# Reshaping a nanobody against a bacterial isochorismatase hydrolase

This site on a bacterial isochorismatase hydrolase posed a problem of mixed chemistry. Its loops and helices placed prolines, tyrosines and aliphatic side chains beside glutamates and polar backbone groups. A binder had to cover the nonpolar surface while compensating any polar group that it cut off from water.

Target sequence: MGMRIEQIDPKKTAILVVDMQNDFIAQGAPLETPMGRRILPTLHRLLAFARETGMSVIYTAHVHREDGSDLGMFGEIYPPIAEGACLIDGRPGAEIYPEVAPQPREPVIKKHRYSAFFGTDLDIILRSKGIETVAITGVTTENCCHSAARDAMYLGYRVAFLSDATGTYDYPDTGFGQVPAEEVHRVTLALLNVSTAHVMTAEDFMHRVQRG

Starting nanobody: QVQLVESGGGLVQAGGSLRLSCAVSGRTDSIKMMGWFRQAPGKEREFVATIYRASGAPLYADSVKGRFTISRDTAKNMVFLQMNSLKIEDTALYYCAVAPKVMFFFYRNTSFYDYWGQGTQVTVSS

Folding the sequences together gives this model.
């Protein structure tokens, strides 16, 4: 049942670091995701490992234009985004959180929707590098991470979804009761592990990497 | 324990300006959002503006966009509301409120603000 990844070739694998931006990660930020801070130690170890083994590391950043021309339906769904309170390209809030900053040669793919593949050159980059497996990390588990995992699977990539390197925030009562971040995360992992990806820990992922 | 004291209210002619201040004291290090609400006679308390303390990014009710400006002084633990182009409809008791959690979706909802001031009256005359 589900996708199975037994061995990982580091030369054919990319780590996708999804939306680890100040507006999501910093304490008190408009889209504060406390689990995003909790995964930092795991992400640090994973990225160090990936760089040592020659694995590609690719970041995404969710951004919007200051003039709102790229909002589409997000202008209705997310009032703070529509009002320019967060995720504005070129402002500090949209930049990658310093503690997980990209290395000089690691690309940062700017995206305007949930999926890292939608309306971006991510697939082109991955194909050019000969990537066959994508490991998903970052925030949020159920939105941008989930969307990227689905699109990667649709495009023919094997997907490792890293359970301890992804995270989300608490959902308030929107008519269905409050949903704690841990529950949102757990349910999303279960759905993904059946339908889309091989859900594993960062340690399990690193253990499966072929060392040369 | 957080205490809030509003000031700066008063009587002003339509088209005029007022600047409201809110001094926040006590255990202020936990505060994540600071806002202004208002209540006209016989109406429910309604959202005016709020600000993310860390970033300083503001959010406004549609009825006040372009006329009101919220700001804060983190060092002095103060939040301000500059009210320009005042209308008779802006007449209300104005409350300062603070919250210990960042709110993305429900920043307009009074139940998520834990601490409130006693209010300062703004009266706009023709």
């Amino acid at each position: 049942m589900g996708m199975r990844i037994e061995q990982i070739d580091p030369k054919k694998t990319a780590i996708l670091v999804v939306d680890m931006q100040n507006d999501f990660i910093a304490q008190g930020a408009p889209l504060e995701t406390p689990m995003g801070r909790r995964i930092l130690p795991t992400l640090h170890r994973l990225l160090a490992f990936a760089r040592e083994t020659g694995m590609s590391v690719i970041y995404t950043a969710h951004v919007h234009r200051e003039d709102g021309s790229d909002l589409g339906m997000f202008g209705e769904i997310y009032p703070p985004i529509a009002e320019g309170a967060c995720l504005i390209d070129g402002r500090p809030g949209a930049e990658i959180y310093p503690e997980v900053a990209p290395q000089p040669r690691e690309p940062v793919i700017k995206k305007h929707r949930y999926s890292a593949f939608f309306g971006t050159d991510l697939d082109i980059i991955l194909r050019s590098k000969g990537i066959e497996t994508v490991a998903i990390t970052g925030v949020t588990t159920e939105n941008c991470c989930h969307s990227a995992a689905r699109d990667a699977m649709y495009l023919g990539y094997r997907v490792a979804f890293l359970s301890d390197a992804t995270g989300t925030y608490d959902y308030p009562d929107t008519g269905f009761g409050q949903v704690p971040a841990e529950e949102v995360h757990r349910v999303t992992l279960a759905l993904l592990n059946v339908s889309t990806a091989h859900v594993m820990t960062a340690e399990d992922f690193m253990h499966r990497v072929q060392r040369g | 324990q957080v205490q809030l004291v509003e000031s700066g209210g008063g009587l002003v002619q339509a088209g005029g300006s007022l600047r409201l201040s809110c001094a926040v004291s006590g255990r202020t290090d936990s505060i994540k959002m600071m806002g202004w609400f208002r209540q006209a006679p016989g109406k429910e308390r309604e959202f005016v503006a709020t600000i993310y303390r860390a970033s300083g990014a503001p959010l406004y009710a549609d009825s006040v966009k372009g006329r009101f400006t919220i700001s804060r002084d983190t060092a002095k633990n103060m939040v301000f509301l500059q009210m320009n182009s005042l209308k008779i409809e802006d007449t209300a008791l104005y409350y300062c409120a603070v919250a210990p959690k960042v709110m993305f979706f429900f920043y307009r909802n009074t139940s998520f603000y834990d601490y409130w001031g006693q209010g300062t009256q703004v009266t706009v005359s023709s």

All structures, and all verdicts on whether binding rose, fell or held, came from computation rather than measurement. Residues were numbered sequentially along each chain, not by an antibody convention. Each design was built from and compared with the best so far, called the parent.

## Design 1

The nanobody's valine 102 was changed to threonine and phenylalanine 105 to glycine, both in CDR3. Val102 had rested on target Gly28 and Pro30, and Phe105 on target Pro172. The variant seemed, by prediction, to bind less strongly than the parent. No reliable pose emerged, though both replacements removed nonpolar surface that may have mattered.

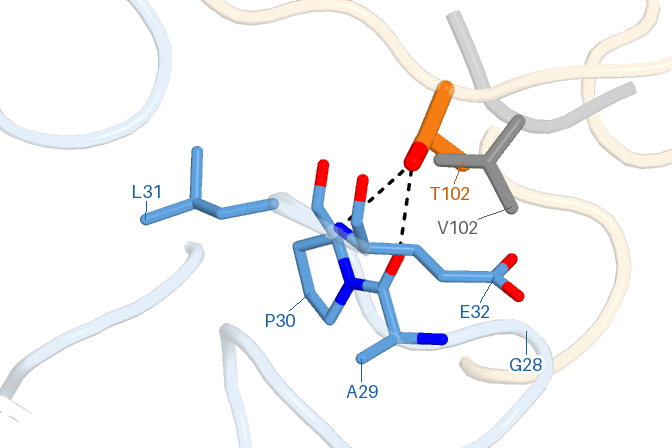
Valine 102 to threonine beside target Gly28, Pro30 and Glu32, with the old side chain gray, the new one orange and the target's residues blue. Throughout, dashed lines are the polar contacts of just the one model drawn; a bond that most other predictions lack is treated as absent in the text.

## Design 2

Alanine 57 to tyrosine in CDR2 accompanied phenylalanine 106 to asparagine in CDR3. Ala57 had touched target Ala85, and Phe106 target Pro172 and Asp173. The pair yielded a binder predicted to grip less firmly than the parent. Its placement was uncertain, leaving the cause open.

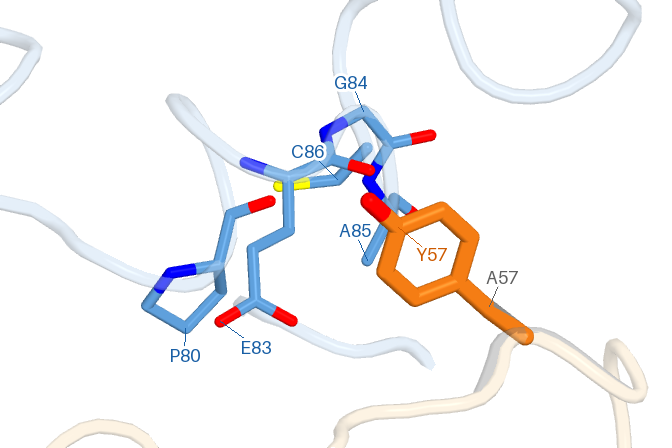
Alanine 57 to tyrosine, laid onto the parent's pose, near target Glu83, Gly84 and Ala85.

## Design 3

Phenylalanine 105 to tyrosine added a hydroxyl to the ring lying against target Pro172. Assessed against the target, this variant showed a predicted gain in affinity and became the parent.

Tyr105 kept that contact, reached target Tyr78 and Tyr169, and hydrogen-bonded to the latter. Nearby, binder Val102 exchanged target Pro30 for Glu32, and binder Phe104 gained target Cys86. Tyrosine probably suited this spot because it preserved aromatic packing while offering a polar partner to a target tyrosine.

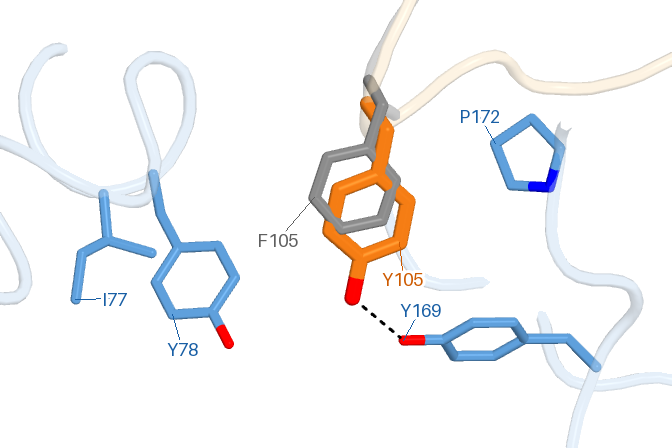
Phenylalanine 105 to tyrosine among target Tyr78, Tyr169 and Pro172.

## Design 4

Serine 55 to glycine in CDR2 came with phenylalanine 112 to tyrosine in CDR3. Ser55 had only grazed target Pro30, and Phe112 had no lasting target contact. With these replacements, predicted binding weakened sharply. The complex could not be modelled reliably, and the sparse original contacts did not explain the loss.

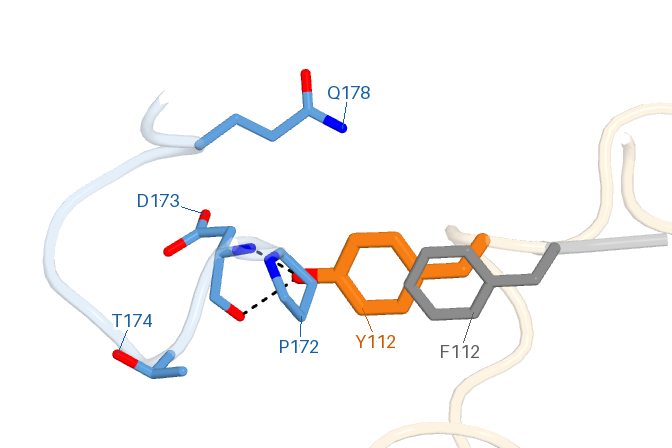
Phenylalanine 112 to tyrosine, shown with target Pro172, Asp173 and Thr174.

## Design 5

Alanine 57 to tyrosine returned, now with tyrosine 105 to aspartate. Ala57 had met target Ala85, while Tyr105 had engaged target Tyr78, Tyr169 and Pro172. In the calculation, this variant appeared to bind far less strongly than the parent. It had no dependable pose. A short, charged aspartate was plausibly a poor substitute for a ring, but the bulk at position 57 could also have hurt.

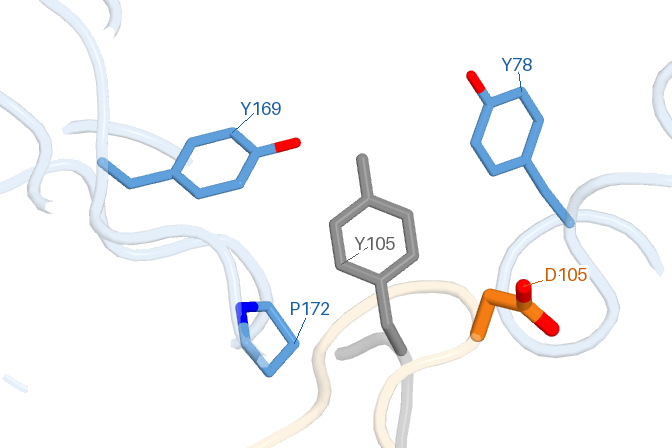
Tyrosine 105 to aspartate beside target Tyr78, Tyr169 and Pro172.

## Design 6

In CDR3, lysine 101 was changed to isoleucine and tyrosine 105 to leucine. Lys101 had formed a salt bridge with target Asp170, and Tyr105 had packed against and hydrogen-bonded to target Tyr169. This yielded a binder expected to grip much less firmly than the parent. Its geometry was unresolved, but neither aliphatic side chain could have supplied those polar interactions.

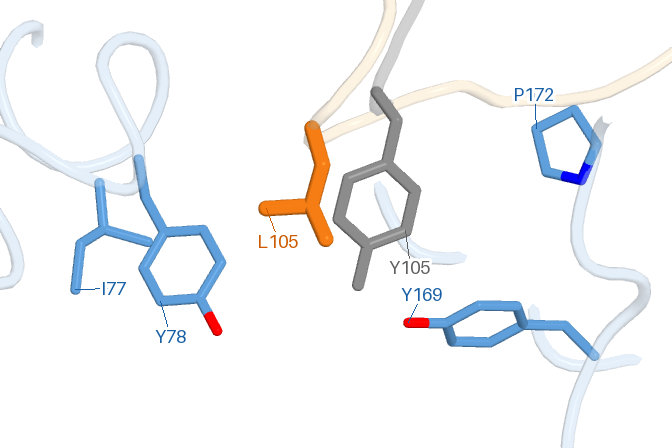
Tyrosine 105 to leucine near target Ile77, Tyr78, Tyr169 and Pro172.

## Design 7

Tyrosine 52 to valine in CDR2 was paired with lysine 101 to proline. Tyr52 had leaned on target Pro30, and Lys101 had paired with target Asp170. The computed result was a large loss in affinity. No convincing pose was found; the missing ring, the missing charge or a proline-constrained CDR3 could each have contributed.

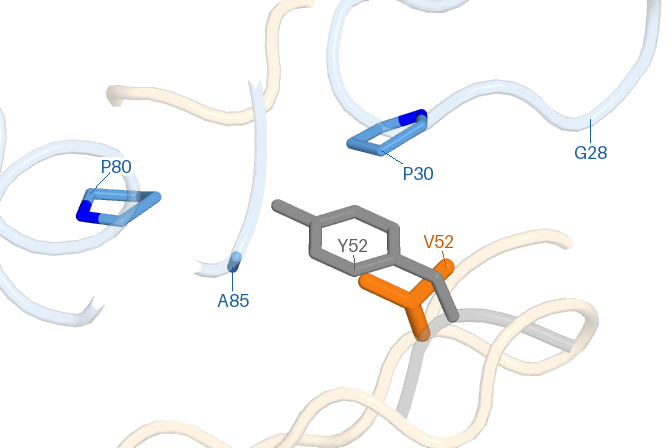
Tyrosine 52 to valine near target Gly28 and Pro30.

## Design 8

Alanine 54 to threonine in CDR2 joined valine 102 to arginine. Both old residues had touched target Gly28, and Val102 also target Glu32. With these replacements, modelled binding weakened greatly. The binder could not be placed with confidence. Larger side chains may have crowded this target loop, despite the chance of pairing arginine with a glutamate.

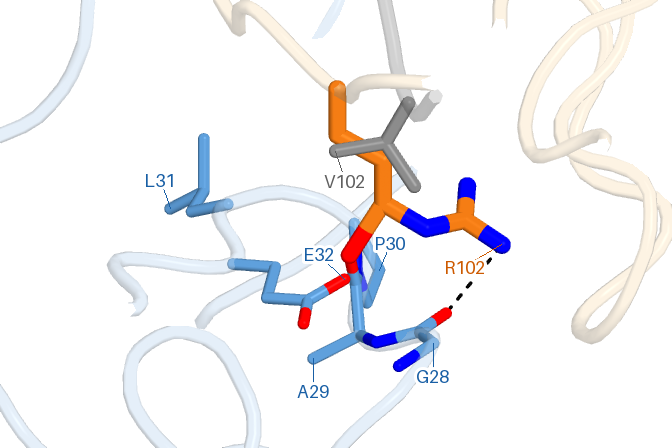
Valine 102 to arginine along the target loop from Gly28 to Glu32.

## Design 9

Proline 58 to phenylalanine in CDR2 accompanied tyrosine 107 to phenylalanine in CDR3. Pro58 had brushed target Ala85, and Tyr107 had rested on target Pro80. The prediction suggested that this variant bound far less strongly than the parent. Without a trustworthy pose, a change in CDR2 shape could not be distinguished from an effect of the lost hydroxyl.

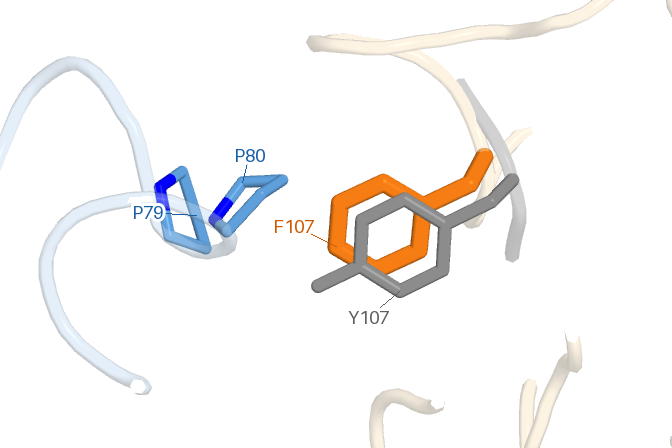
Tyrosine 107 to phenylalanine beside target Pro79 and Pro80.

## Design 10

Tyrosine 52 to lysine, alone, replaced the ring on target Pro30. It yielded a binder predicted to hold the target less firmly than the parent did.

Lys52 hydrogen-bonded to the backbone of target Gly28, and the pose shifted. Binder Tyr105 gained target Leu31, and binder Phe106 gained target Tyr169 and Tyr171. However, binder Ala54, Ala57 and Leu59 lost target Gly28, Ala85 and Pro80, respectively. The ring had probably helped to seat CDR2 as a whole.

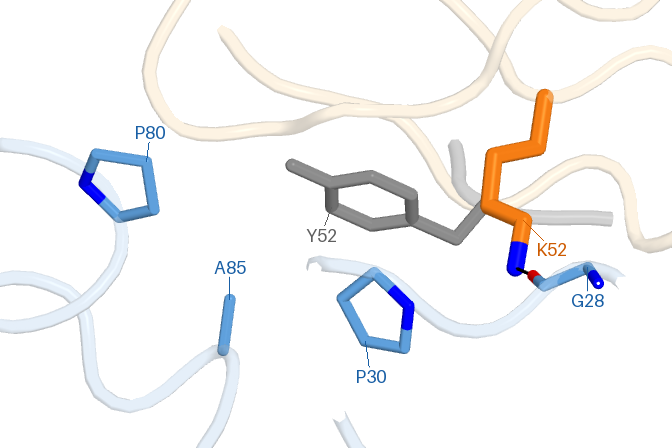
Tyrosine 52 to lysine with target Gly28, Pro30, Pro80 and Ala85.

## Design 11

In CDR3, phenylalanine 106 was changed to methionine and arginine 108 to asparagine. Phe106 had contacted target Pro172 and Thr174, while Arg108 had skimmed target Pro79. Assessed against the target, the variant showed a computed gain in affinity, and both replacements were carried forward.

Met106 touched only target Pro172, and Asn108 made no persistent contact. Binder Asp62 no longer sat close to the like-charged target Glu83. Reduced repulsion may have helped, but the new side chains' own contacts did not explain the gain.

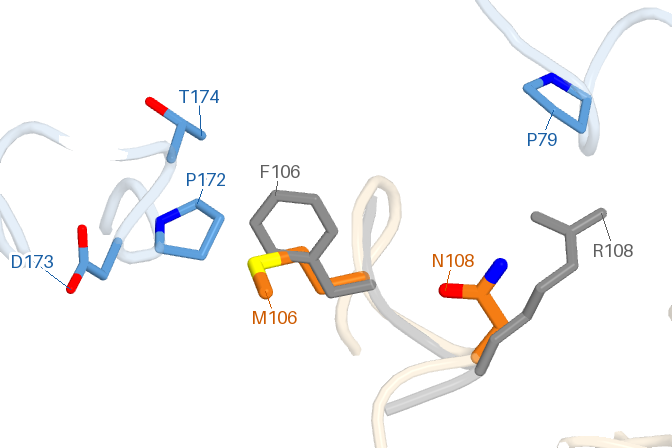
Phenylalanine 106 to methionine and arginine 108 to asparagine, with target Pro79, Pro172 and Thr174.

## Design 12

Lysine 32 to tyrosine in CDR1 came with methionine 103 to phenylalanine in CDR3. Binder Lys32 had formed a salt bridge with target Glu32, and Met103 had touched target Pro172. With this pair, predicted binding held about steady, and the parent was retained.

Tyr32 lay against target Gln27 and Gly28 and hydrogen-bonded to the glutamine. Phe103 found no stable partner, while binder Val102 regained target Pro30. The new contacts apparently balanced those given up.

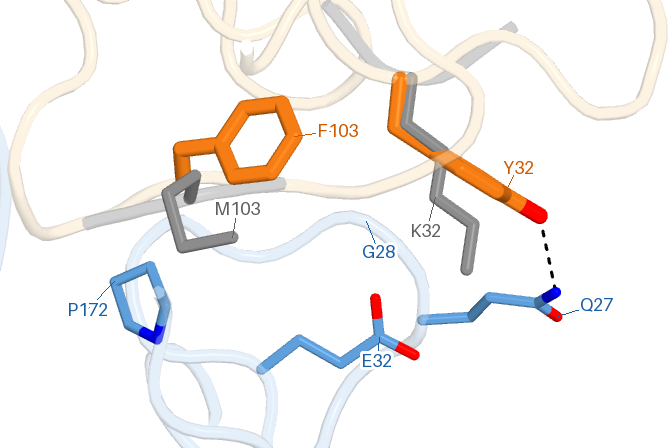
Lysine 32 to tyrosine and methionine 103 to phenylalanine, with target Gln27, Gly28, Glu32 and Pro172.

## Design 13

Phenylalanine 104 to tyrosine was combined with methionine 106 to asparagine in CDR3. Phe104 had nestled among target Leu31, Tyr78, Pro80, Ile81 and Cys86, and Met106 against target Pro172. As modelled, the variant seemed to bind much less strongly than the parent. No clear pose emerged. Burying a hydroxyl in that nonpolar patch may have been costly, although Asn106 had also featured in an earlier predicted loss.

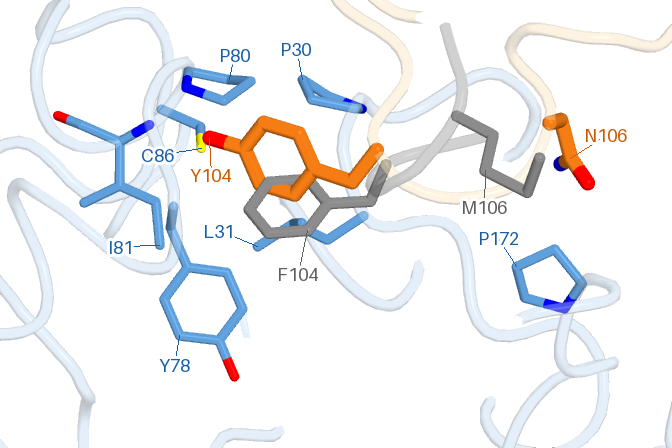
Phenylalanine 104 to tyrosine and methionine 106 to asparagine, with target Leu31, Tyr78, Ile81 and Pro172.

## Design 14

Alanine 57 to histidine and methionine 103 to glutamine altered residues touching target Ala85 and Pro172, respectively. They yielded a binder expected to grip less firmly than the parent. Both contacts survived, but binder Lys32 now lay near target Arg37, a possible source of repulsion.

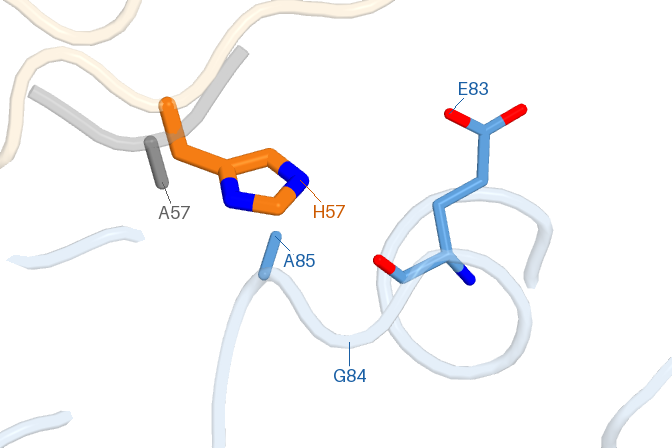
Alanine 57 to histidine beside target Glu83, Gly84 and Ala85.

## Design 15

Tyrosine 52 to valine and alanine 57 to valine changed the CDR2 residues on target Pro30 and Ala85. The variant showed a large predicted loss in affinity and no reliable pose. This fitted a preference for a ring at 52 and a small residue at 57, without separating the two.

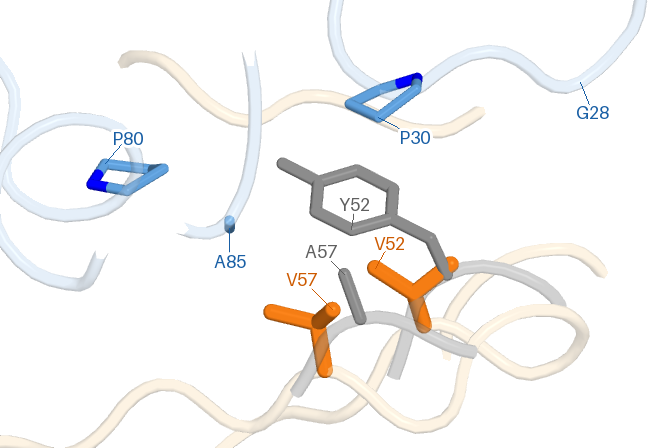
Tyrosine 52 to valine and alanine 57 to valine, near target Pro30 and Ala85.

## Design 16

Methionine 103 to phenylalanine was paired with phenylalanine 104 to arginine. Met103 had touched target Pro172, and Phe104 the nonpolar patch around target Leu31 and Ile81. With these replacements, predicted binding improved, and this design became the parent.

Arg104 lay against target Leu31 and Tyr169 and hydrogen-bonded to target Thr33 and the backbone of target Leu31 and Glu32. Phe103 only grazed target Pro30 and Pro80, and binder Met106 lost target Pro172. Arginine probably suited this loop because its hydrocarbon stem could pack while its guanidinium group donated hydrogen bonds.

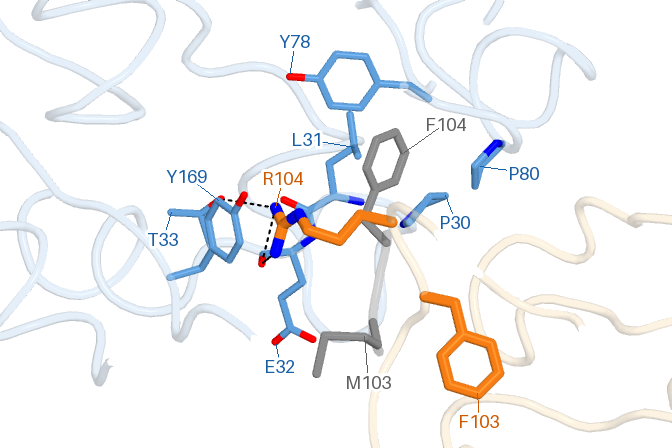
Phenylalanine 104 to arginine and methionine 103 to phenylalanine, with target Leu31, Glu32, Thr33 and Tyr169.

## Design 17

Arginine 104 to phenylalanine reverted the residue bonded to target Leu31, Glu32 and Thr33, leaving binder Phe103 in place. This variant seemed, by prediction, to bind less strongly than the parent.

Phe104 recovered its nonpolar patch, and binder Lys32 gained target Gly28, but the arginine's hydrogen bonds vanished. This single replacement isolated the advantage of Arg104 and suggested that its polar contacts outweighed the ring's broader packing.

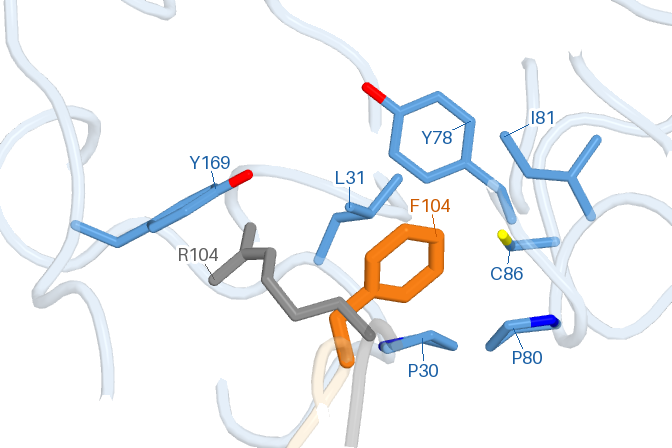
Arginine 104 to phenylalanine among target Leu31, Tyr78, Pro80, Ile81 and Cys86.

## What the predictions favored

Design 16 was the best overall, with predicted binding far better than the starting nanobody's and an interface modelled with moderate confidence. It carried the new residues Phe103, Arg104, Tyr105, Met106 and Asn108.

Final sequence: QVQLVESGGGLVQAGGSLRLSCAVSGRTDSIKMMGWFRQAPGKEREFVATIYRASGAPLYADSVKGRFTISRDTAKNMVFLQMNSLKIEDTALYYCAVAPKVFRYMYNNTSFYDYWGQGTQVTVSS

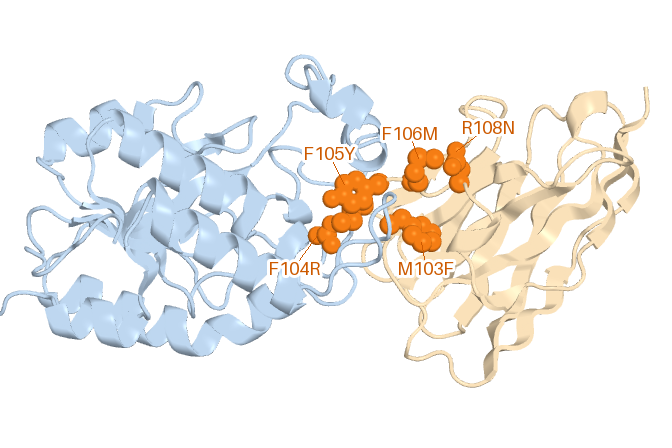
The whole final complex, with the target pale blue, the binder pale orange and side chains that differ from the start as orange spheres.

Above all, the predictions favored CDR3 side chains that combined packing with hydrogen bonding: arginine at 104 for the target loop from Leu31 to Thr33, and tyrosine at 105 for target Tyr78, Tyr169 and Pro172. They also favored keeping the binder's Tyr52 ring on target Pro30. Single replacements supported these choices, whereas Phe103, Met106 and Asn108 were never tested alone.

Around this core, the binder's compact Ala54, Ala57 and Val102 covered target Gly28, Ala85 and Pro30. Binder Leu59 met target Glu83 and Ala85, and binder Tyr107 covered target Pro79 and Pro80. Binder Lys32 and framework Lys65 supplied positive charges for target Glu32 and Glu83.

On the weaker evidence of paired replacements, the predictions favored avoiding extra bulk at binder positions 54 and 57, polar residues at 102, asparagine at 106, and removal of Lys101 or the ring at 105.